User: My target is an ArsR family transcriptional regulator from the Terrabacteria group: MDTTTFSALSEPTRLRIVELLLDGSLTVGDIADRLHIRQPQASKHLRTLLESGLVEVQAAANRRHYKLRPEPLQAMDAWLDDYRKMWEGRYDKLDDYLQQLKEREHQQNDNLGGMSSGEQNDV

My starting design is a 64-residue minibinder: SVEEFVKEFLEFAKKSGLDYESLEGPSDFFKIILKKNPDSESNKKLLKFMEEMLEEIKKLKEKS

A model of the two together, with the target as the first chain:
């Protein structure tokens, strides 16, 4: 997975297009309607997604249908698997860290909700 | 330590060909995956940790 693929996802409109396409293929008109943008704007984003390799086009019923390519999705899923493997054998350390975060949040709430009035400012 | 975790996370990202500024893409994709599998406690923990690492890296970037 190269930086071009992840860079294409960093723009909010393109991320929403990818999210829509997870459920199946759509035409440029469908995408534009769902995003409430004009078709030329949707076409520009789709061209970027095509060039990055995240989507492919199929001609069907006299229209172009855009869908996610399986290869980059599989690569992103493999990246997440590698991230999970990074923590194999160390998940107890991760759990300890996250539990300490929860306990600090709970202790802060108890301190604020205790018998003291909280803030000592002039208000 | 948080510093050791940040270092290991950055090394992992670099090994994958990602730089600091492109790390939001994987995080956003991970959130989409979680919507498809909301009952996975391990994915929730890993996403929470990734978000914490991104926040710490942002703090270090602002100091430089």
């Amino acid at each position: 997975m190269d930086t071009t693929t992840f860079s294409a996802l960093s723009e909010p409109t393109r991320l929403r297009i990818v999210e829509l396409l997870l459920d199946g293929s759509l035409t440029v008109g469908d995408i534009a309607d769902r995003l409430h943008i004009r078709q030329p704007q949707a076409s520009k984003h789709l061209r970027t997604l095509l060039e990055s390799g995240l989507v492919e086009v199929q001609a069907a019923a006299n229209r172009r249908h855009y869908k996610l390519r399986p290869e980059p999705l599989q690569a992103m899923d493999a990246w997440l698997d590698d991230y999970r493997k990074m923590w194999e054998g160390r998940y107890d350390k991760l759990d300890d860290y996250l539990q300490q975060l929860k306990e600090r949040e709970h202790q802060q709430n108890d301190n604020l909700g205790g018998m003291s009035s909280g803030e000592q400012n002039d208000v | 330590s948080v510093e050791e975790f940040v270092k290991e996370f950055l090394e992992f990202a670099k090994k994958s060909g990602l730089d600091y500024e492109s790390l939001e893409g994987p995080s956003d994709f991970f959130k989409i995956i979680l919507k498809k599998n909301p009952d996975s406690e391990s994915n929730k923990k890993l996403l929470k940790f990734m978000e914490e690492m991104l926040e710490e890296i942002k703090k270090l970037k602002e100091k430089s």

How does it sit?

Reply: The structures and binding effects here all come from computation, not measurement. The binder uses three helices. In the first, Phe5, Phe9 and Phe12 lie along a target stretch that includes Trp79, Tyr83 and Trp87, while Glu8 forms a salt bridge with target Arg90. The second covers target Phe6, Leu15 and Met76, and the third runs from target Tyr83 to Leu101. This design is the current lead until a step beats it.

User: Is the Phe5Leu/Glu8Leu/Phe49His variant a poorer binder than the current lead?

Reply: Yes, it is predicted to be far poorer, with no reliable placement on the target. Binder Phe5 and Phe49 both lean on target Trp87 in the lead, and Leu8 cannot pair with target Arg90. Losing aromatic cover and a salt bridge together may explain it.

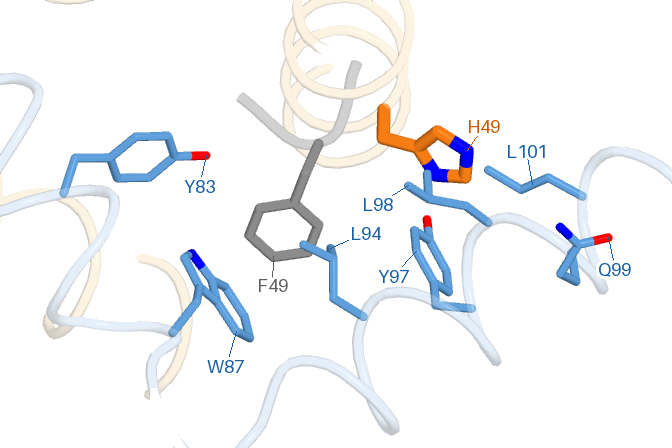
Phe49His near target Trp87, Leu94 and Tyr97, with the old side chain gray, the new one orange and target residues blue. Only one of the repeated predictions is pictured each time, with dashes for its possible hydrogen bonds; the description keeps to bonds found in a majority of the models.

User: Is Glu8Arg/Leu46His/Phe49Lys an improvement?

Reply: No, the prediction is a large step backward, without a trustworthy pose. Binder Arg8 would probably repel target Arg90, while histidine and lysine bring polar groups to the greasy surface around target Trp87 that Leu46 and Phe49 cover.

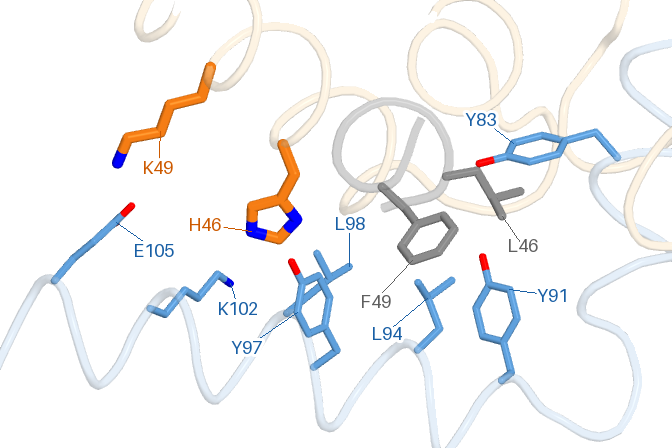
Leu46His/Phe49Lys with target Tyr83, Tyr91, Leu94 and Tyr97.

User: Does Phe9Ile/Pro26Tyr/Glu52Tyr hurt binding?

Reply: Yes, it hurts predicted binding. In the lead, binder Phe9 touches target Tyr83, Pro26 touches target Phe6 and Trp79, and Glu52 touches target Leu101. The variant's placement is too uncertain to show which swap is responsible.

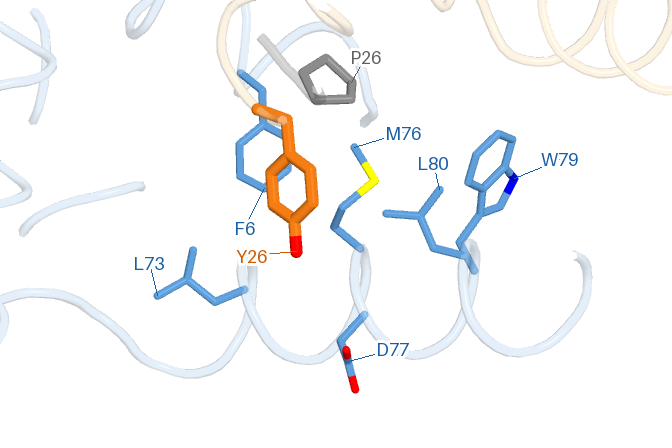
Pro26Tyr among target Phe6, Met76, Trp79 and Leu80.

User: Does Phe5Gln/Gly17Ser/Leu18Lys tend to improve or spoil binding?

Reply: It is expected to spoil it badly, and no dependable pose emerges. Binder Gly17 only grazes target Thr3, but Phe5 covers target Trp87, and Leu18 covers target Phe6 and Trp79. Polar replacements probably suit those rings poorly.

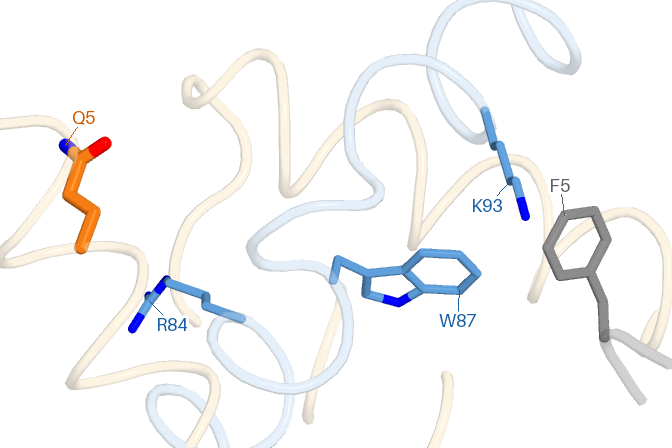
Phe5Gln beside target Trp87 and Lys93.

User: Is Leu18Met/Pro26Phe/Phe29Leu a poorer binder?

Reply: No, it is predicted to be a far better one, and becomes the current lead. Binder Met18 keeps target Phe6 and Trp79 and adds Thr3. Binder Phe26 extends proline's contacts to target Met76 and Leu80, while Leu29 trades target Leu73 and Leu80 for Phe6 and Leu9. Binder Glu21 also gains a hydrogen bond to target Ser10. Together, the swaps seem to fill this hydrophobic patch more snugly.

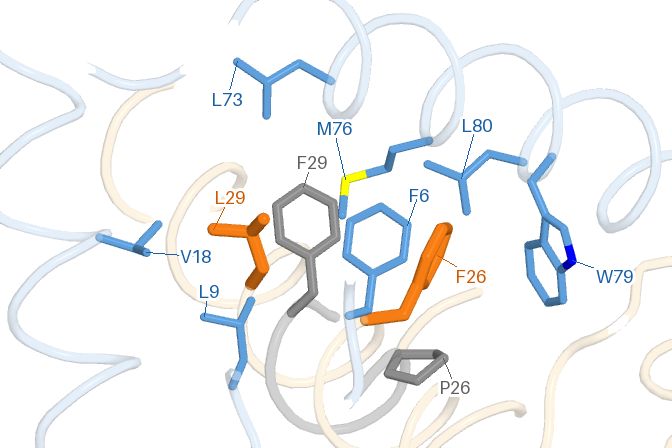
Phe29Leu/Pro26Phe against target Phe6, Leu9, Met76, Trp79 and Leu80.

User: Does Glu8Met/Ser22Ala/Asp28Gly improve on that new lead?

Reply: No, it is a large computed setback. Binder Met8 touches target Trp87 and Arg90 but cannot make the salt bridge. Binder Ala22, like the serine, contributes little contact, and Gly28 mostly gives up target Leu15. The binder shifts, and its Val2 leaves target Tyr97, so the charge pair may help hold it in register.

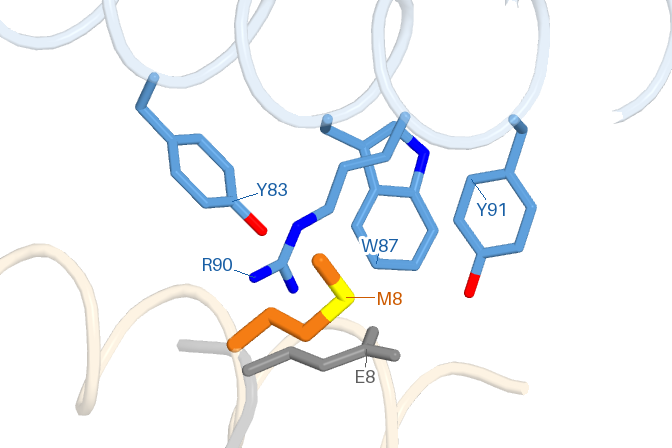
Glu8Met near target Trp87 and Arg90.

User: Does Phe5Trp/Phe30Ile/Met53Tyr hurt binding?

Reply: Yes, severely in the prediction, which finds no convincing pose. Binder Phe5 sits against target Trp87, Lys93 and Tyr97, where tryptophan may be too bulky. Binder Ile30 may fit target Leu80 less well than phenylalanine, while Met53 has no consistent contact to lose.

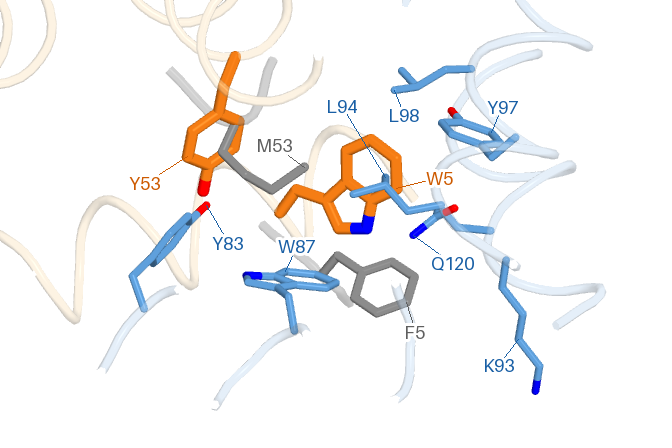
Phe5Trp/Met53Tyr near target Trp87, Lys93, Leu94 and Tyr97.

User: Does Glu8Met/Glu24Lys/Lys36Arg improve or spoil binding?

Reply: It is modelled to spoil it greatly. Binder position 24 makes no lasting contact either way, and Arg36 keeps lysine's salt bridge with target Asp23. Binder Met8, however, leaves target Arg90 for Tyr83 and Met86, which binder Phe12 loses as the pose moves. That points toward the Glu8 swap.

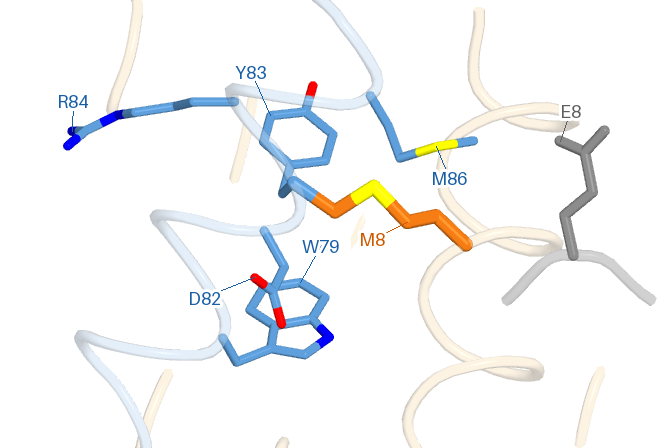
Glu8Met beside target Tyr83 and Met86.

User: Is Phe26Met/Lys36Arg/Phe49Gln a poorer binder?

Reply: Yes, it is predicted to be poorer. Binder Met26 loses target Leu80, and Arg36 preserves the old contacts. Binder Gln49 keeps target Leu94 but exchanges Trp87 for Tyr91, and a polar amide is probably a weak substitute for a ring here. Binder Glu52 also comes near the like-charged target Asp95.

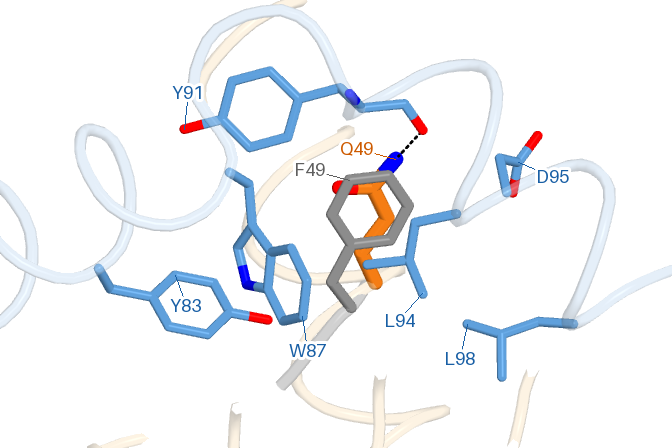
Phe49Gln among target Trp87, Tyr91 and Leu94.

User: Is Phe12Ile/Ser16Phe/Met53Tyr an improvement?

Reply: No, it is predicted to fall far behind, with no credible placement. Binder Phe12 spans target Trp79, Asp82, Tyr83 and Met86, a reach isoleucine probably lacks. Binder Phe16 cannot make serine's hydrogen bond to target Trp79. The part played by binder Tyr53 is unclear.

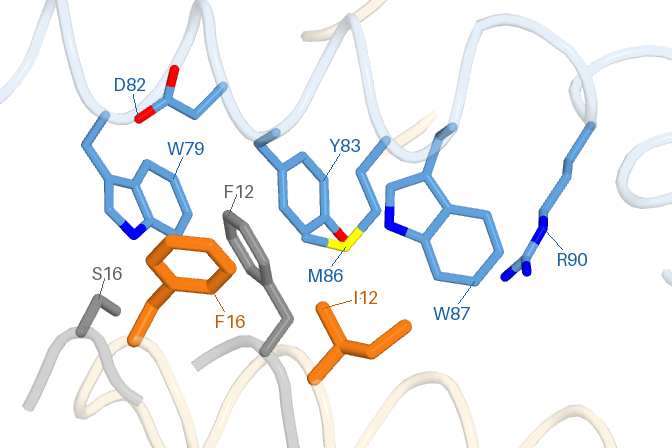
Phe12Ile/Ser16Phe near target Trp79, Asp82, Tyr83 and Met86.

User: Does Phe5His/Phe12Arg/Ser42Trp hurt binding?

Reply: Yes, predicted binding suffers greatly. The pose shifts, and binder Arg12 retains only target Tyr83. Binder His5 keeps target Trp87 and hydrogen-bonds to target Tyr83 and Tyr91, but loses Lys93 and Tyr97. Binder Trp42 reaches target Asp81 and Arg84. These new contacts apparently cannot replace the phenylalanines' hydrophobic packing.

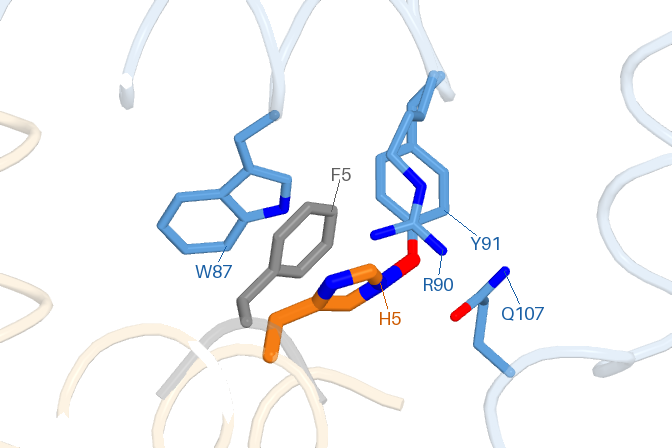
Phe5His near target Trp87, Arg90 and Tyr91.

User: Does Phe26Ile/Asp28Gly/Ile33Met improve or spoil binding?

Reply: It is predicted to improve it, making this the current lead. Binder Ile26 holds target Phe6 and Trp79 but releases Met76 and Leu80, while binder Met33 switches from target Leu22 to Met76. Binder Gly28 just brushes target Leu15. Elsewhere, binder Lys35 gains a salt bridge with target Glu19, and Leu46 regains target Trp87. The smaller side chains may let the helix settle better, though no single swap can claim the gain.

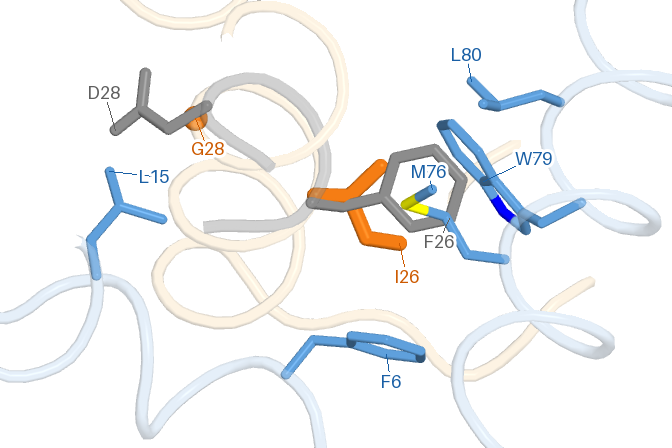
Phe26Ile/Asp28Gly with target Phe6, Leu15, Met76 and Trp79.

User: Is Glu8Met/Ser22Ala/Ile26Phe a poorer binder than this lead?

Reply: Yes, far poorer by prediction. Binder Phe26 recovers target Met76 and Leu80, but Ala22 loses serine's hydrogen bond to the backbone of target Thr3, and Met8 loses the bridge to target Arg90. The binder shifts, taking its Val2 and Phe5 off target Tyr97. The lost polar links may outweigh the added packing.

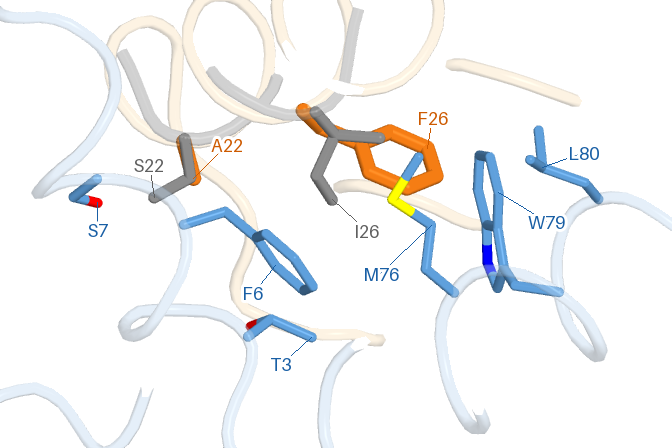
Ile26Phe/Ser22Ala near target Thr3, Phe6, Ser7 and Trp79.

User: Is Ser16Lys/Lys36Arg/Ser64Gln an improvement?

Reply: No, it is computed to be roughly equal, so the lead stays. Binder Lys16 gives up the hydrogen bond to target Trp79, but lies against that ring and pairs with target Asp82, plausibly an even trade. Binder Arg36 behaves like lysine, and position 64 has no stable contact.

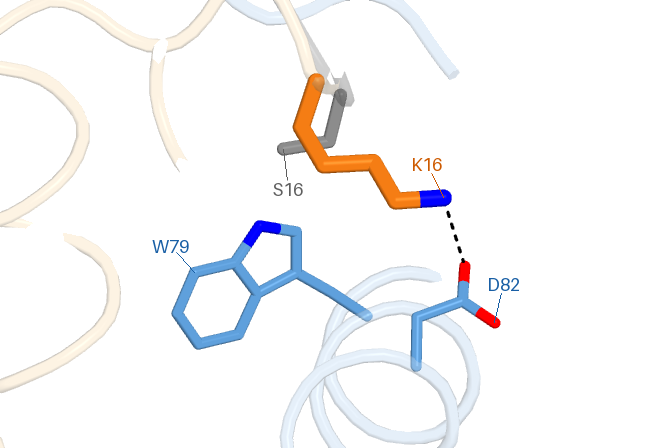
Ser16Lys beside target Trp79 and Asp82.

User: Does Glu8Met/Ile26Phe/Lys36Arg hurt binding?

Reply: Yes, the predicted loss is large. Binder Phe26 adds target Met76 and Arg36 keeps its partners, but Met8 abandons target Arg90 for Leu94, and the pose slips away from target Tyr97. Phe26 featured in an earlier lead and Arg36 in a neutral step, so losing Glu8 is the likeliest cause.

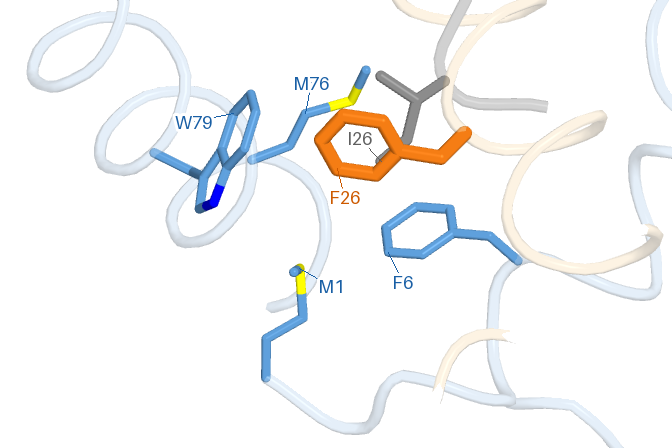
Ile26Phe with target Phe6, Met76 and Trp79.

User: Does Glu21Ile/Phe30Ser/Glu41Thr improve or spoil binding?

Reply: It is expected to spoil it badly, leaving the placement uncertain. Binder Ser30 is probably too small and polar to cover target Leu80, and Ile21 puts a greasy group where glutamate meets target Ser7. Binder Glu41 has no regular target partner.

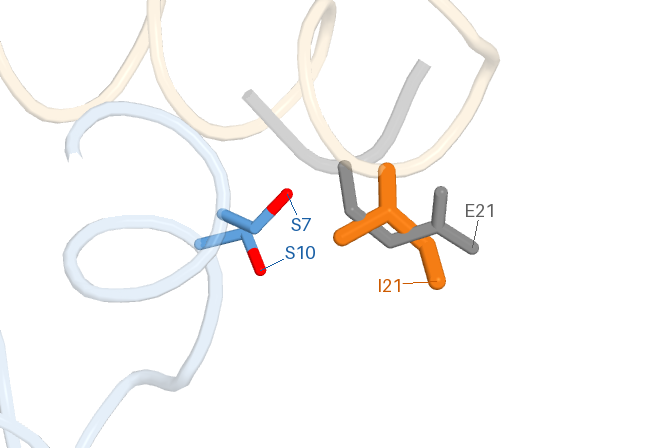
Glu21Ile near target Ser7 and Ser10.

User: Is Phe12Met/Met18Val/Ile32Val a poorer binder?

Reply: Yes, much poorer in the prediction. Binder Met12 loses target Trp79 and Asp82, Val18 loses target Met1 and Trp79, and Val32 trades target Leu15 for Leu22. The hydrogen bond from binder Ser16 to target Trp79 also goes. Loosening the grip around that tryptophan is a plausible cause.

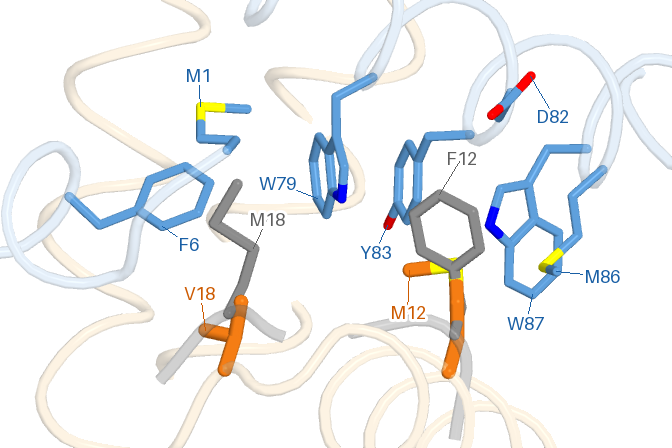
Phe12Met/Met18Val around target Phe6, Trp79, Tyr83 and Met86.

User: Which design is best overall, and what does this target want?

Reply: The best carries Leu18Met/Pro26Ile/Asp28Gly/Phe29Leu/Ile33Met. It has a confidently modelled interface and is predicted to bind far better than the start.

Its sequence is: SVEEFVKEFLEFAKKSGMDYESLEGISGLFKIMLKKNPDSESNKKLLKFMEEMLEEIKKLKEKS

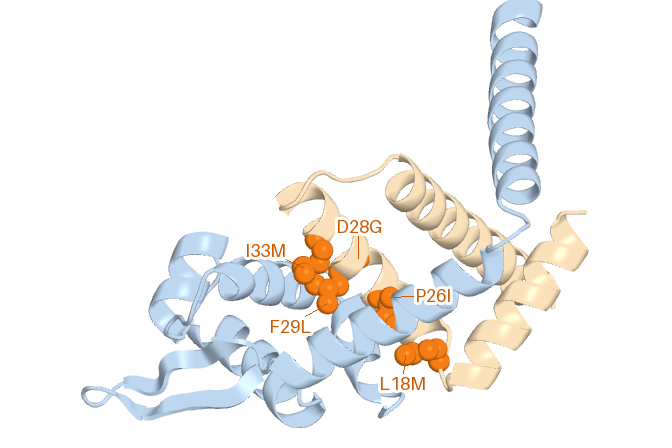
The final complex, with the target pale blue, the binder pale orange and side chains that differ from the start as orange spheres.

The predictions favor broad hydrophobic cover of target Trp79, Tyr83, Trp87 and Tyr97, supplied by phenylalanines at binder positions 5, 9, 12 and 49, with Leu46 and Met50 alongside. Around target Phe6, Leu9, Met76 and Leu80, they favor binder Met18, Ile26, Leu29 and Met33, with Phe30 retained. Fit seems to matter more than bulk there.

They also favor complementary charges: binder Glu8 opposite target Arg90, and positive side chains at binder positions 35, 36 and 45 opposite target Glu19, Asp23 and Asp95. Binder position 16 appears to accept serine or lysine, and position 36 lysine or arginine.

Every step that replaces Glu8 or one of the retained phenylalanines fares worse, although no swap appears alone. The predictions therefore argue against removing that charge, resizing those rings, or putting polar side chains on the hydrophobic face.